# Fitting a nanobody to an acidic site on a DUF4176 protein

The site on this DUF4176 domain-containing protein from Bacillales posed a mixed chemical problem: acidic side chains lay among aliphatic and aromatic ones. A binder had to cover the nonpolar surface without burying carboxylates that lacked hydrogen-bond partners.

Target sequence: MRNWFSAGLLMYVLLVGCTQKETSDTATEVGDELLPIGSVVITDIVEAEVMIYGRKQIRDDNEEVTYDYVAVPYPHGMISTDYNVFFYQDNIQEVIFKGYESDEEYEFREFLKEHFD

Starting nanobody: QVQLVESGGGSVQAGGSLRLSCAASGSIDDFAAVGWFRQAPGKEREGVAALFTLVEMKYYANSVKGRFTVSLDNAKNTVYLQMNSLKPEDTALYYCAARDPGSGSSNPFGGYNYWGQGTQVTVSA

Here is the predicted structure of the unmutated complex.
């Protein structure tokens, strides 16, 4: 409420947002850590950008295999189960955007690592 | 009443190219996906490439990535498989197949309901 009157805040935001590439920190490298949901990646299994919405997931045709990720096509989002994309960490070729990370996400990420291979 | 008809098979030397076509009697947009499968003598049928139609997504078997390309021509109601850098191990009967929306399978090579008769591809050393 009070913040929308601040000319200094607008100048700060414009200087930071307008002069910096949005992707400078989000498209850097593929690591070993599970990515947070909302991450957008390129994989070697499908020709499409995909957004991760689940982690450590079982696909309906093989209950003995746990995939690291399930994703939907970007920017389309959830269309149907036909368009779900299941893949492993090592299928990721590039991270276009890293999703939101919070203390709660980090705690859940560690839970997934401890309870799933 | 859906019919799929493959064409474009034949014999080529290793390193050659072929283009397979799959024509459908109904609109290809009515399917969730069109896929190419192959079966070599004495082997199980395997998925080669799949194209999901509403949002164009393409899958390839590891053995053909970088060499094969699946594509859709909506105006001709036809799916193509461009096969480049062919190897003797690509010798097989190639099938076009299609699956209905909502098949319940998240496997890109699963849940195919309609099958063509197949077209032979033979690659000599």

All structures and binding outcomes here were computational estimates, and none was measured. Numbering is sequential along each chain, with no antibody scheme applied.

Initially, the nanobody's CDR2 loop covered the target's Val46, Pro73 and Tyr83, while CDR3 met its Asp60, Asp61 and Asp82. Each variant mutated the working design, the best nanobody so far, and was compared with it. Residues below belong to the nanobody unless assigned to the target.

## Tyrosine 59 to alanine, serine 106 to asparagine

Predicted binding was reduced. In CDR2, Ala59 still touched target Val46. In CDR3, Asn106 lost serine's hydrogen bonds to target Asp60 and Thr81, and Arg99 lost its salt bridge to target Asp82. Disrupted polar pairing may explain the decline, and the starting design stayed.

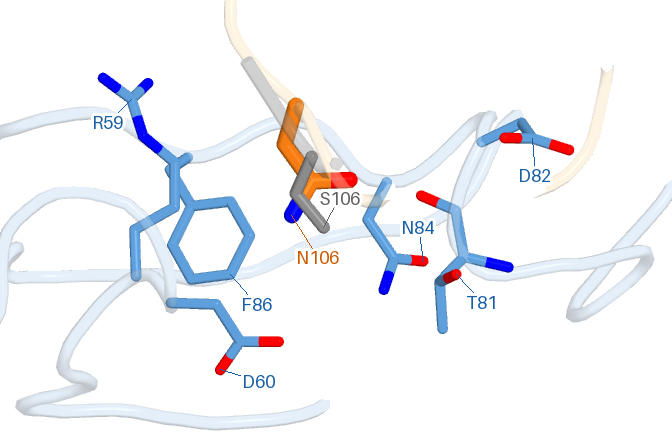
Serine 106 to asparagine near target Asp60, Thr81 and Phe86, with the old side chain gray, the new one orange and target residues blue. Each close-up shows one of several predicted models, with close polar atoms joined by dashes; the discussion ignores those that don't recur across predictions.

## Proline 101 to lysine, serine 105 to threonine

These CDR3 mutations improved predicted binding and entered the working design. Lys101, like proline, only grazed target Asp82. Thr105 turned a marginal contact into a hydrogen bond with target Asp60, and Ser103 gained one with target Asp82. Better-paired carboxylates plausibly outweighed Leu54's lost backbone bond to target Tyr83.

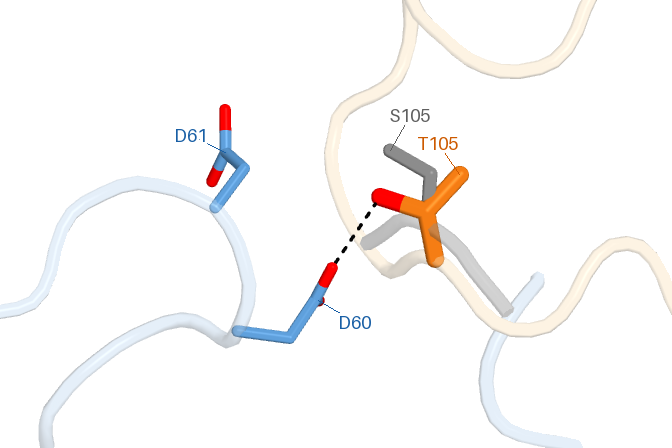
Serine 105 to threonine beside target Asp60 and Asp61.

## Leucine 54 to isoleucine, glycine 102 to tyrosine, glycine 104 to leucine

Predicted binding was greatly reduced. Ile54 in CDR2 traded packing on target Ile79 for a backbone bond to target Tyr83. In CDR3, Leu104 stayed peripheral, while positions 102 and 103 lost hydrogen bonds to target Asp82. Replacing flexible glycines with bulky residues may have distorted the loop.

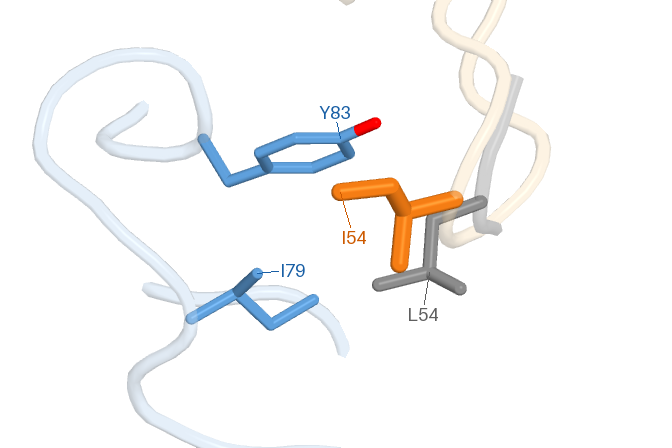
Leucine 54 to isoleucine near target Ile79 and Tyr83.

## Tyrosine 59 to valine, arginine 99 to threonine

This variant reduced predicted binding. Val59 kept contact with target Val46 but no longer reached target Ile45. Short, neutral Thr99 could not replace arginine's salt bridge to target Asp82. Either loss could have outweighed the backbone bonds gained elsewhere.

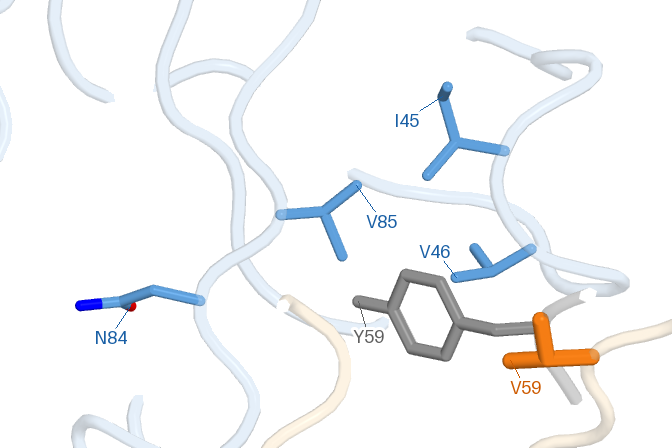
Tyrosine 59 to valine near target Ile45 and Val46.

## Glutamate 56 to aspartate, tyrosine 59 to phenylalanine, glycine 104 to alanine

A large reduction in predicted binding followed. Asp56 in CDR2 lost a faint contact with target Glu47, and Ala104 remained marginal. Phe59 preserved tyrosine's packing and added target Val85. The likelier cost was indirect: Arg99 lost its salt bridge, and Met57 left target Tyr83.

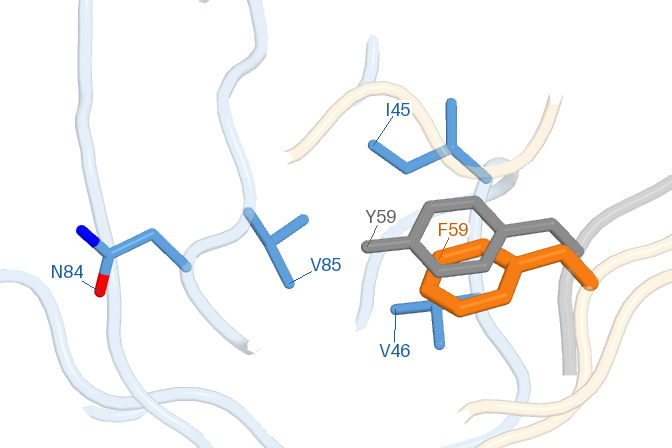
Tyrosine 59 to phenylalanine among target Ile45, Val46 and Val85.

## Glutamate 56 to asparagine, glycine 102 to asparagine

Predicted binding improved, and both mutations were kept. The contacts did not show why: position 56 still brushed target Glu47, and position 102 retained its backbone bond to target Asp82. Removing a negative charge may have eased repulsion, and asparagine can adopt some of glycine's unusual backbone angles.

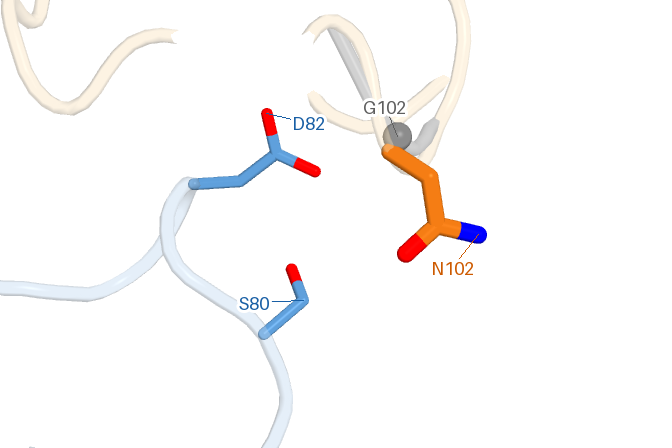
Glycine 102 to asparagine near target Ser80 and Asp82.

## Serine 103 to threonine, serine 106 to phenylalanine, asparagine 107 to aspartate

Together these CDR3 mutations reduced predicted binding. Thr103 preserved serine's bonds to target Asp82, but Phe106 lost those to target Asp60 and Thr81. Asn107 had packed on target Arg59 and hydrogen-bonded to target Asp61. Asp107 held neither contact, possibly because the two carboxylates repelled.

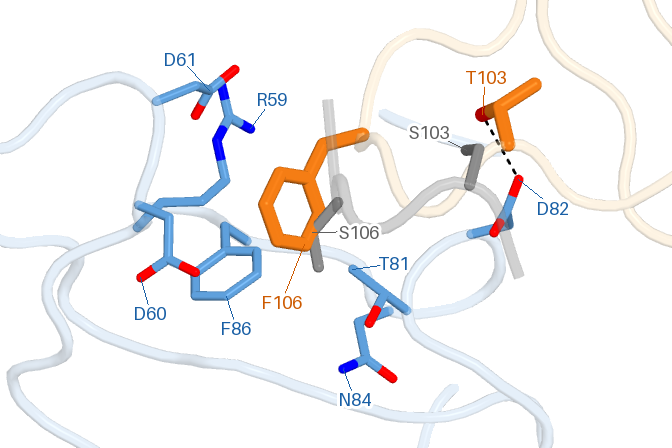
Serine 106 to phenylalanine and serine 103 to threonine near target Arg59, Asp60, Thr81 and Asp82.

## Valine 55 to threonine, aspartate 100 to glutamate, glycine 110 to leucine

With improved predicted binding, this variant became the working design. Thr55 in CDR2, shaped much like valine, kept the packing on target Pro73, His76 and Tyr83. In CDR3, Glu100 still grazed target Asp82, and Leu110 newly brushed target Asp61. Such small changes left the gain unexplained.

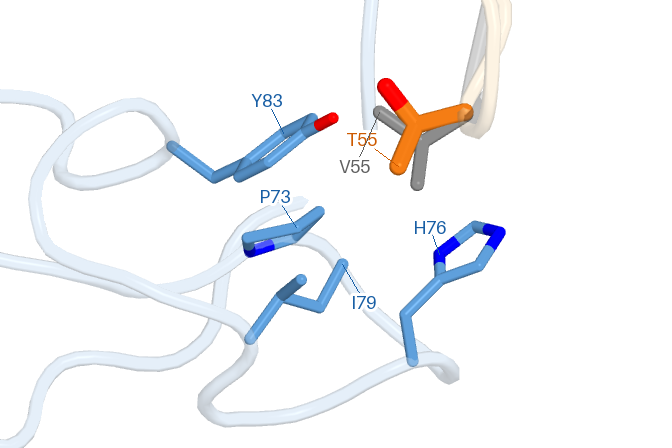
Valine 55 to threonine near target Pro73, His76 and Tyr83.

## Alanine 32 to isoleucine, phenylalanine 52 to leucine, arginine 99 to valine

Predicted binding was sharply reduced, and the model could not place the nanobody reliably. Ala32 in CDR1 had skirted target Asp82 and Tyr83, Phe52 in CDR2 had packed on both, and Arg99 had supplied the salt bridge. Changing all three probably spoiled the fit around these helical target residues.

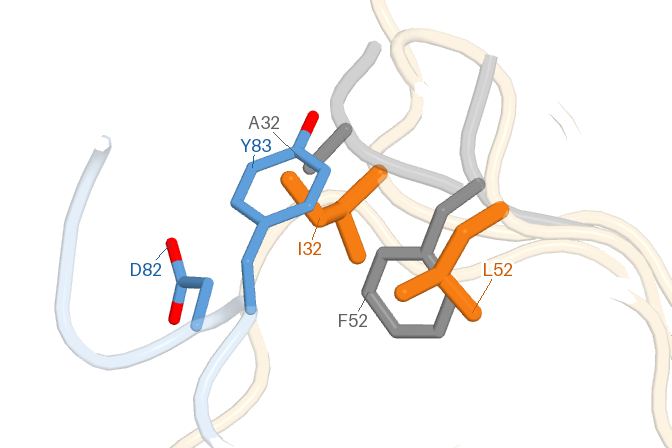
Phenylalanine 52 to leucine and alanine 32 to isoleucine near target Asp82 and Tyr83.

## Glycine 104 to histidine, threonine 105 to histidine, asparagine 107 to tryptophan

The result was greatly reduced predicted binding. His104 gained a backbone bond to target Asp82, but His105 and Trp107 lost the hydrogen bonds to target Asp60 and Asp61, respectively. Rings seemed poor substitutes for compact donors along this acidic loop.

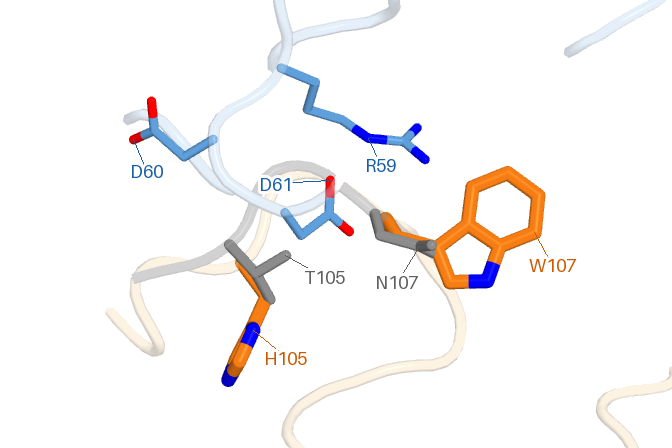
Asparagine 107 to tryptophan and threonine 105 to histidine near target Arg59, Asp60 and Asp61.

## Lysine 58 to arginine, threonine 105 to tyrosine

Predicted binding was reduced. Arg58 in CDR2 kept the backbone pairing with target Glu47 and added a salt bridge to it. Tyr105, however, lost the hydrogen bond to target Asp60, perhaps because its hydroxyl sat much farther out. That loss may have masked any benefit from arginine.

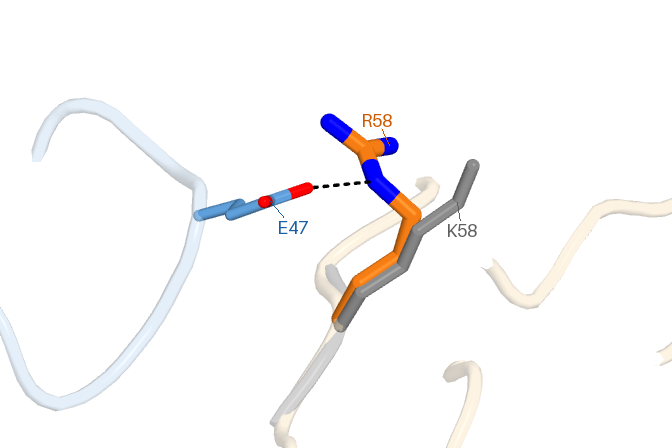
Lysine 58 to arginine beside target Glu47.

## Phenylalanine 52 to alanine, arginine 99 to valine

This pair greatly reduced predicted binding. Ala52 touched target Tyr83 but no longer target Asp82, and Val99 made no lasting contact. Losing aromatic bulk and a countercharge together probably left that aspartate poorly accommodated.

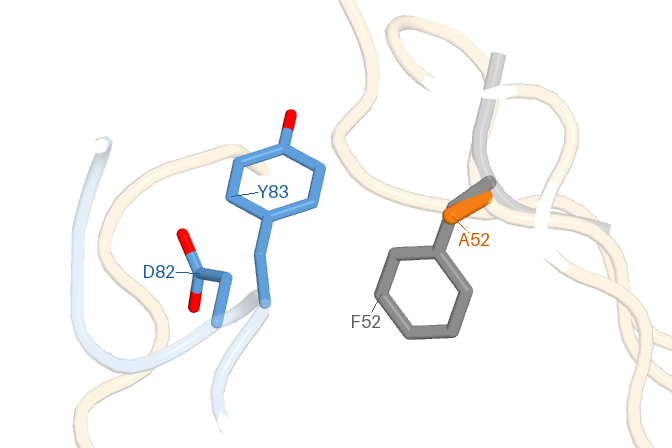
Phenylalanine 52 to alanine near target Asp82 and Tyr83.

## Glycine 104 to isoleucine

On its own, this mutation reduced predicted binding. Like glycine, Ile104 only skimmed target Asp60 and Thr81, and it lost a faint contact with target Asp82. Every variant replacing Gly104 had fared worse, suggesting that CDR3 needed its backbone freedom.

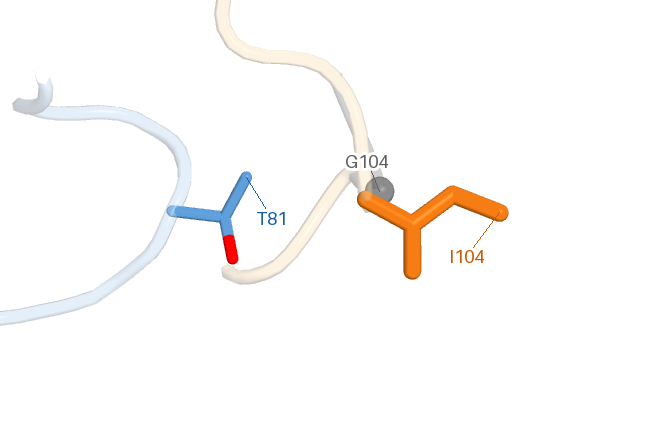
Glycine 104 to isoleucine near target Thr81.

## Phenylalanine 52 to leucine, leucine 54 to isoleucine

Predicted binding was reduced with these CDR2 mutations. Ile54 retained packing on target Ile79 and Tyr83, while Leu52 kept target Tyr83 but lost target Asp82. Framework Tyr60 also left target Glu47, so the altered shapes may have shifted the loop.

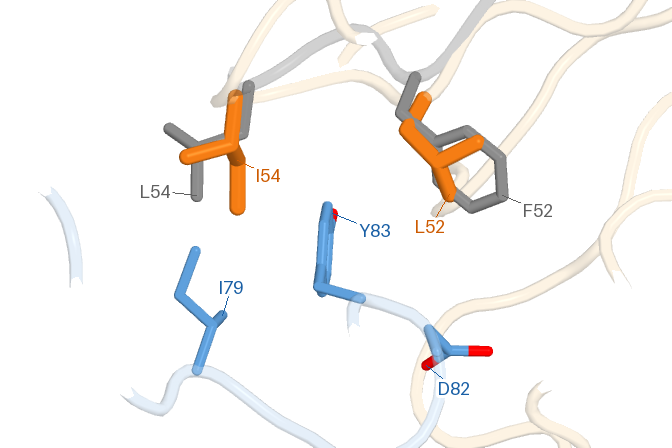
Leucine 54 to isoleucine and phenylalanine 52 to leucine near target Ile79, Asp82 and Tyr83.

## Serine 103 to phenylalanine, threonine 105 to valine, leucine 110 to glutamine

Here predicted binding was strongly reduced. Gln110, like leucine, only brushed target Asp61. Phe103 and Val105 lacked hydroxyls and lost the hydrogen bonds those positions had offered target Asp82 and Asp60, although position 103 kept its backbone bond. New backbone bonds to target Asp82 apparently could not compensate.

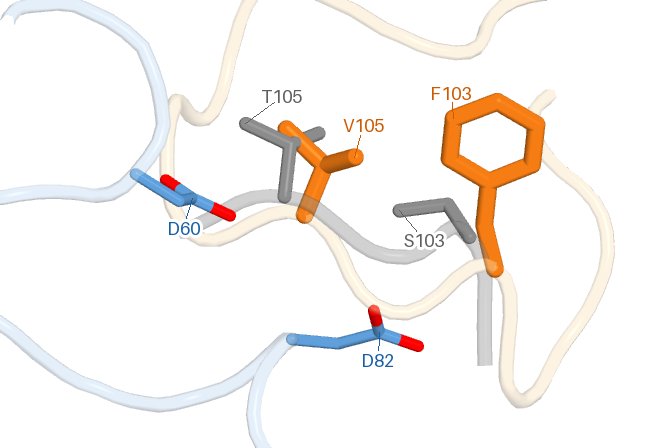
Threonine 105 to valine and serine 103 to phenylalanine near target Asp60 and Asp82.

## Threonine 53 to proline

This mutation improved predicted binding and was carried forward. Neither residue at this CDR2 position held a target contact, though Ala32 replaced Phe52 in packing on target Asp82. Proline restricts the backbone and may have steadied a favorable loop shape.

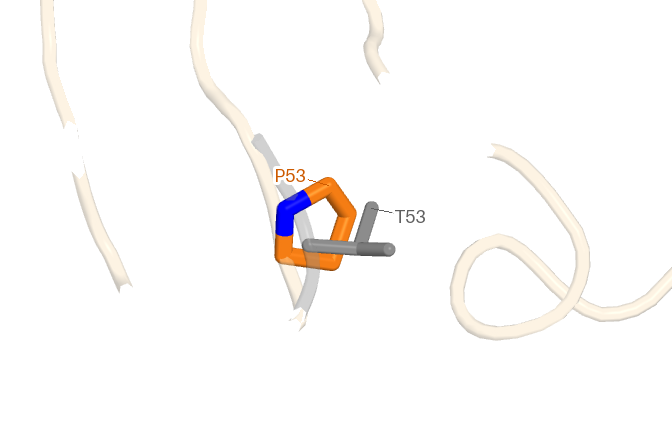
Threonine 53 to proline, with no target residue near enough to draw.

## Serine 106 to leucine

This mutation alone greatly reduced predicted binding. Leu106 still packed on target Arg59 and Phe86 but lost the hydrogen bonds to target Asp60 and Thr81, as asparagine and phenylalanine had. Neighboring Thr105 also lost its bond to target Asp60. A larger side chain probably could not sit as serine did.

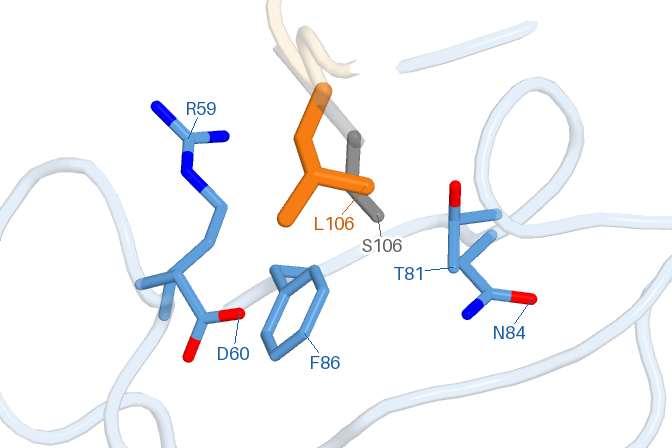
Serine 106 to leucine among target Arg59, Asp60, Thr81 and Phe86.

## The resulting nanobody

The best design was the variant that introduced Pro53, which also carried Thr55, Asn56, Glu100, Lys101, Asn102, Thr105 and Leu110. Its predicted binding was greatly improved over the start, and its interface was modelled with confidence.

Final sequence: QVQLVESGGGSVQAGGSLRLSCAASGSIDDFAAVGWFRQAPGKEREGVAALFPLTNMKYYANSVKGRFTVSLDNAKNTVYLQMNSLKPEDTALYYCAAREKNSGTSNPFLGYNYWGQGTQVTVSA

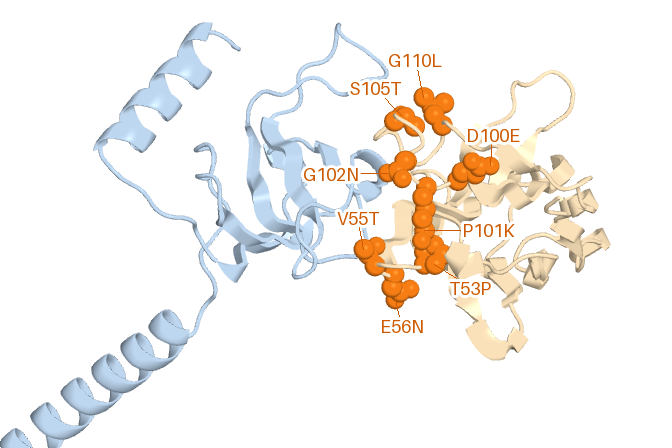
The final complex, with the target pale blue, the nanobody pale orange and side chains differing from the start as orange spheres.

## What the target wanted from a binder

The predictions favored compact hydrogen-bond donors in CDR3: Ser103 for target Asp82, Thr105 for target Asp60, Ser106 for target Asp60 and Thr81, and Asn107 for target Asp61. Arg99 supplied a countercharge for target Asp82, although it was never changed alone.

In CDR2, they favored aromatic Phe52 and aliphatic Leu54 against target Tyr83, with Thr55 and Met57 around target Pro73 and Tyr59 over target Ile45 and Val46. The backbone of Lys58 paired with target Glu47. Proline suited position 53 and glycine position 104, probably through loop shape.

Single mutations argued most directly against bulk at 104 and 106. Combined mutations also counted against removing Arg99, shrinking Phe52 or Tyr59, placing an acid at 107, and replacing the small CDR3 donors with rings or nonpolar side chains.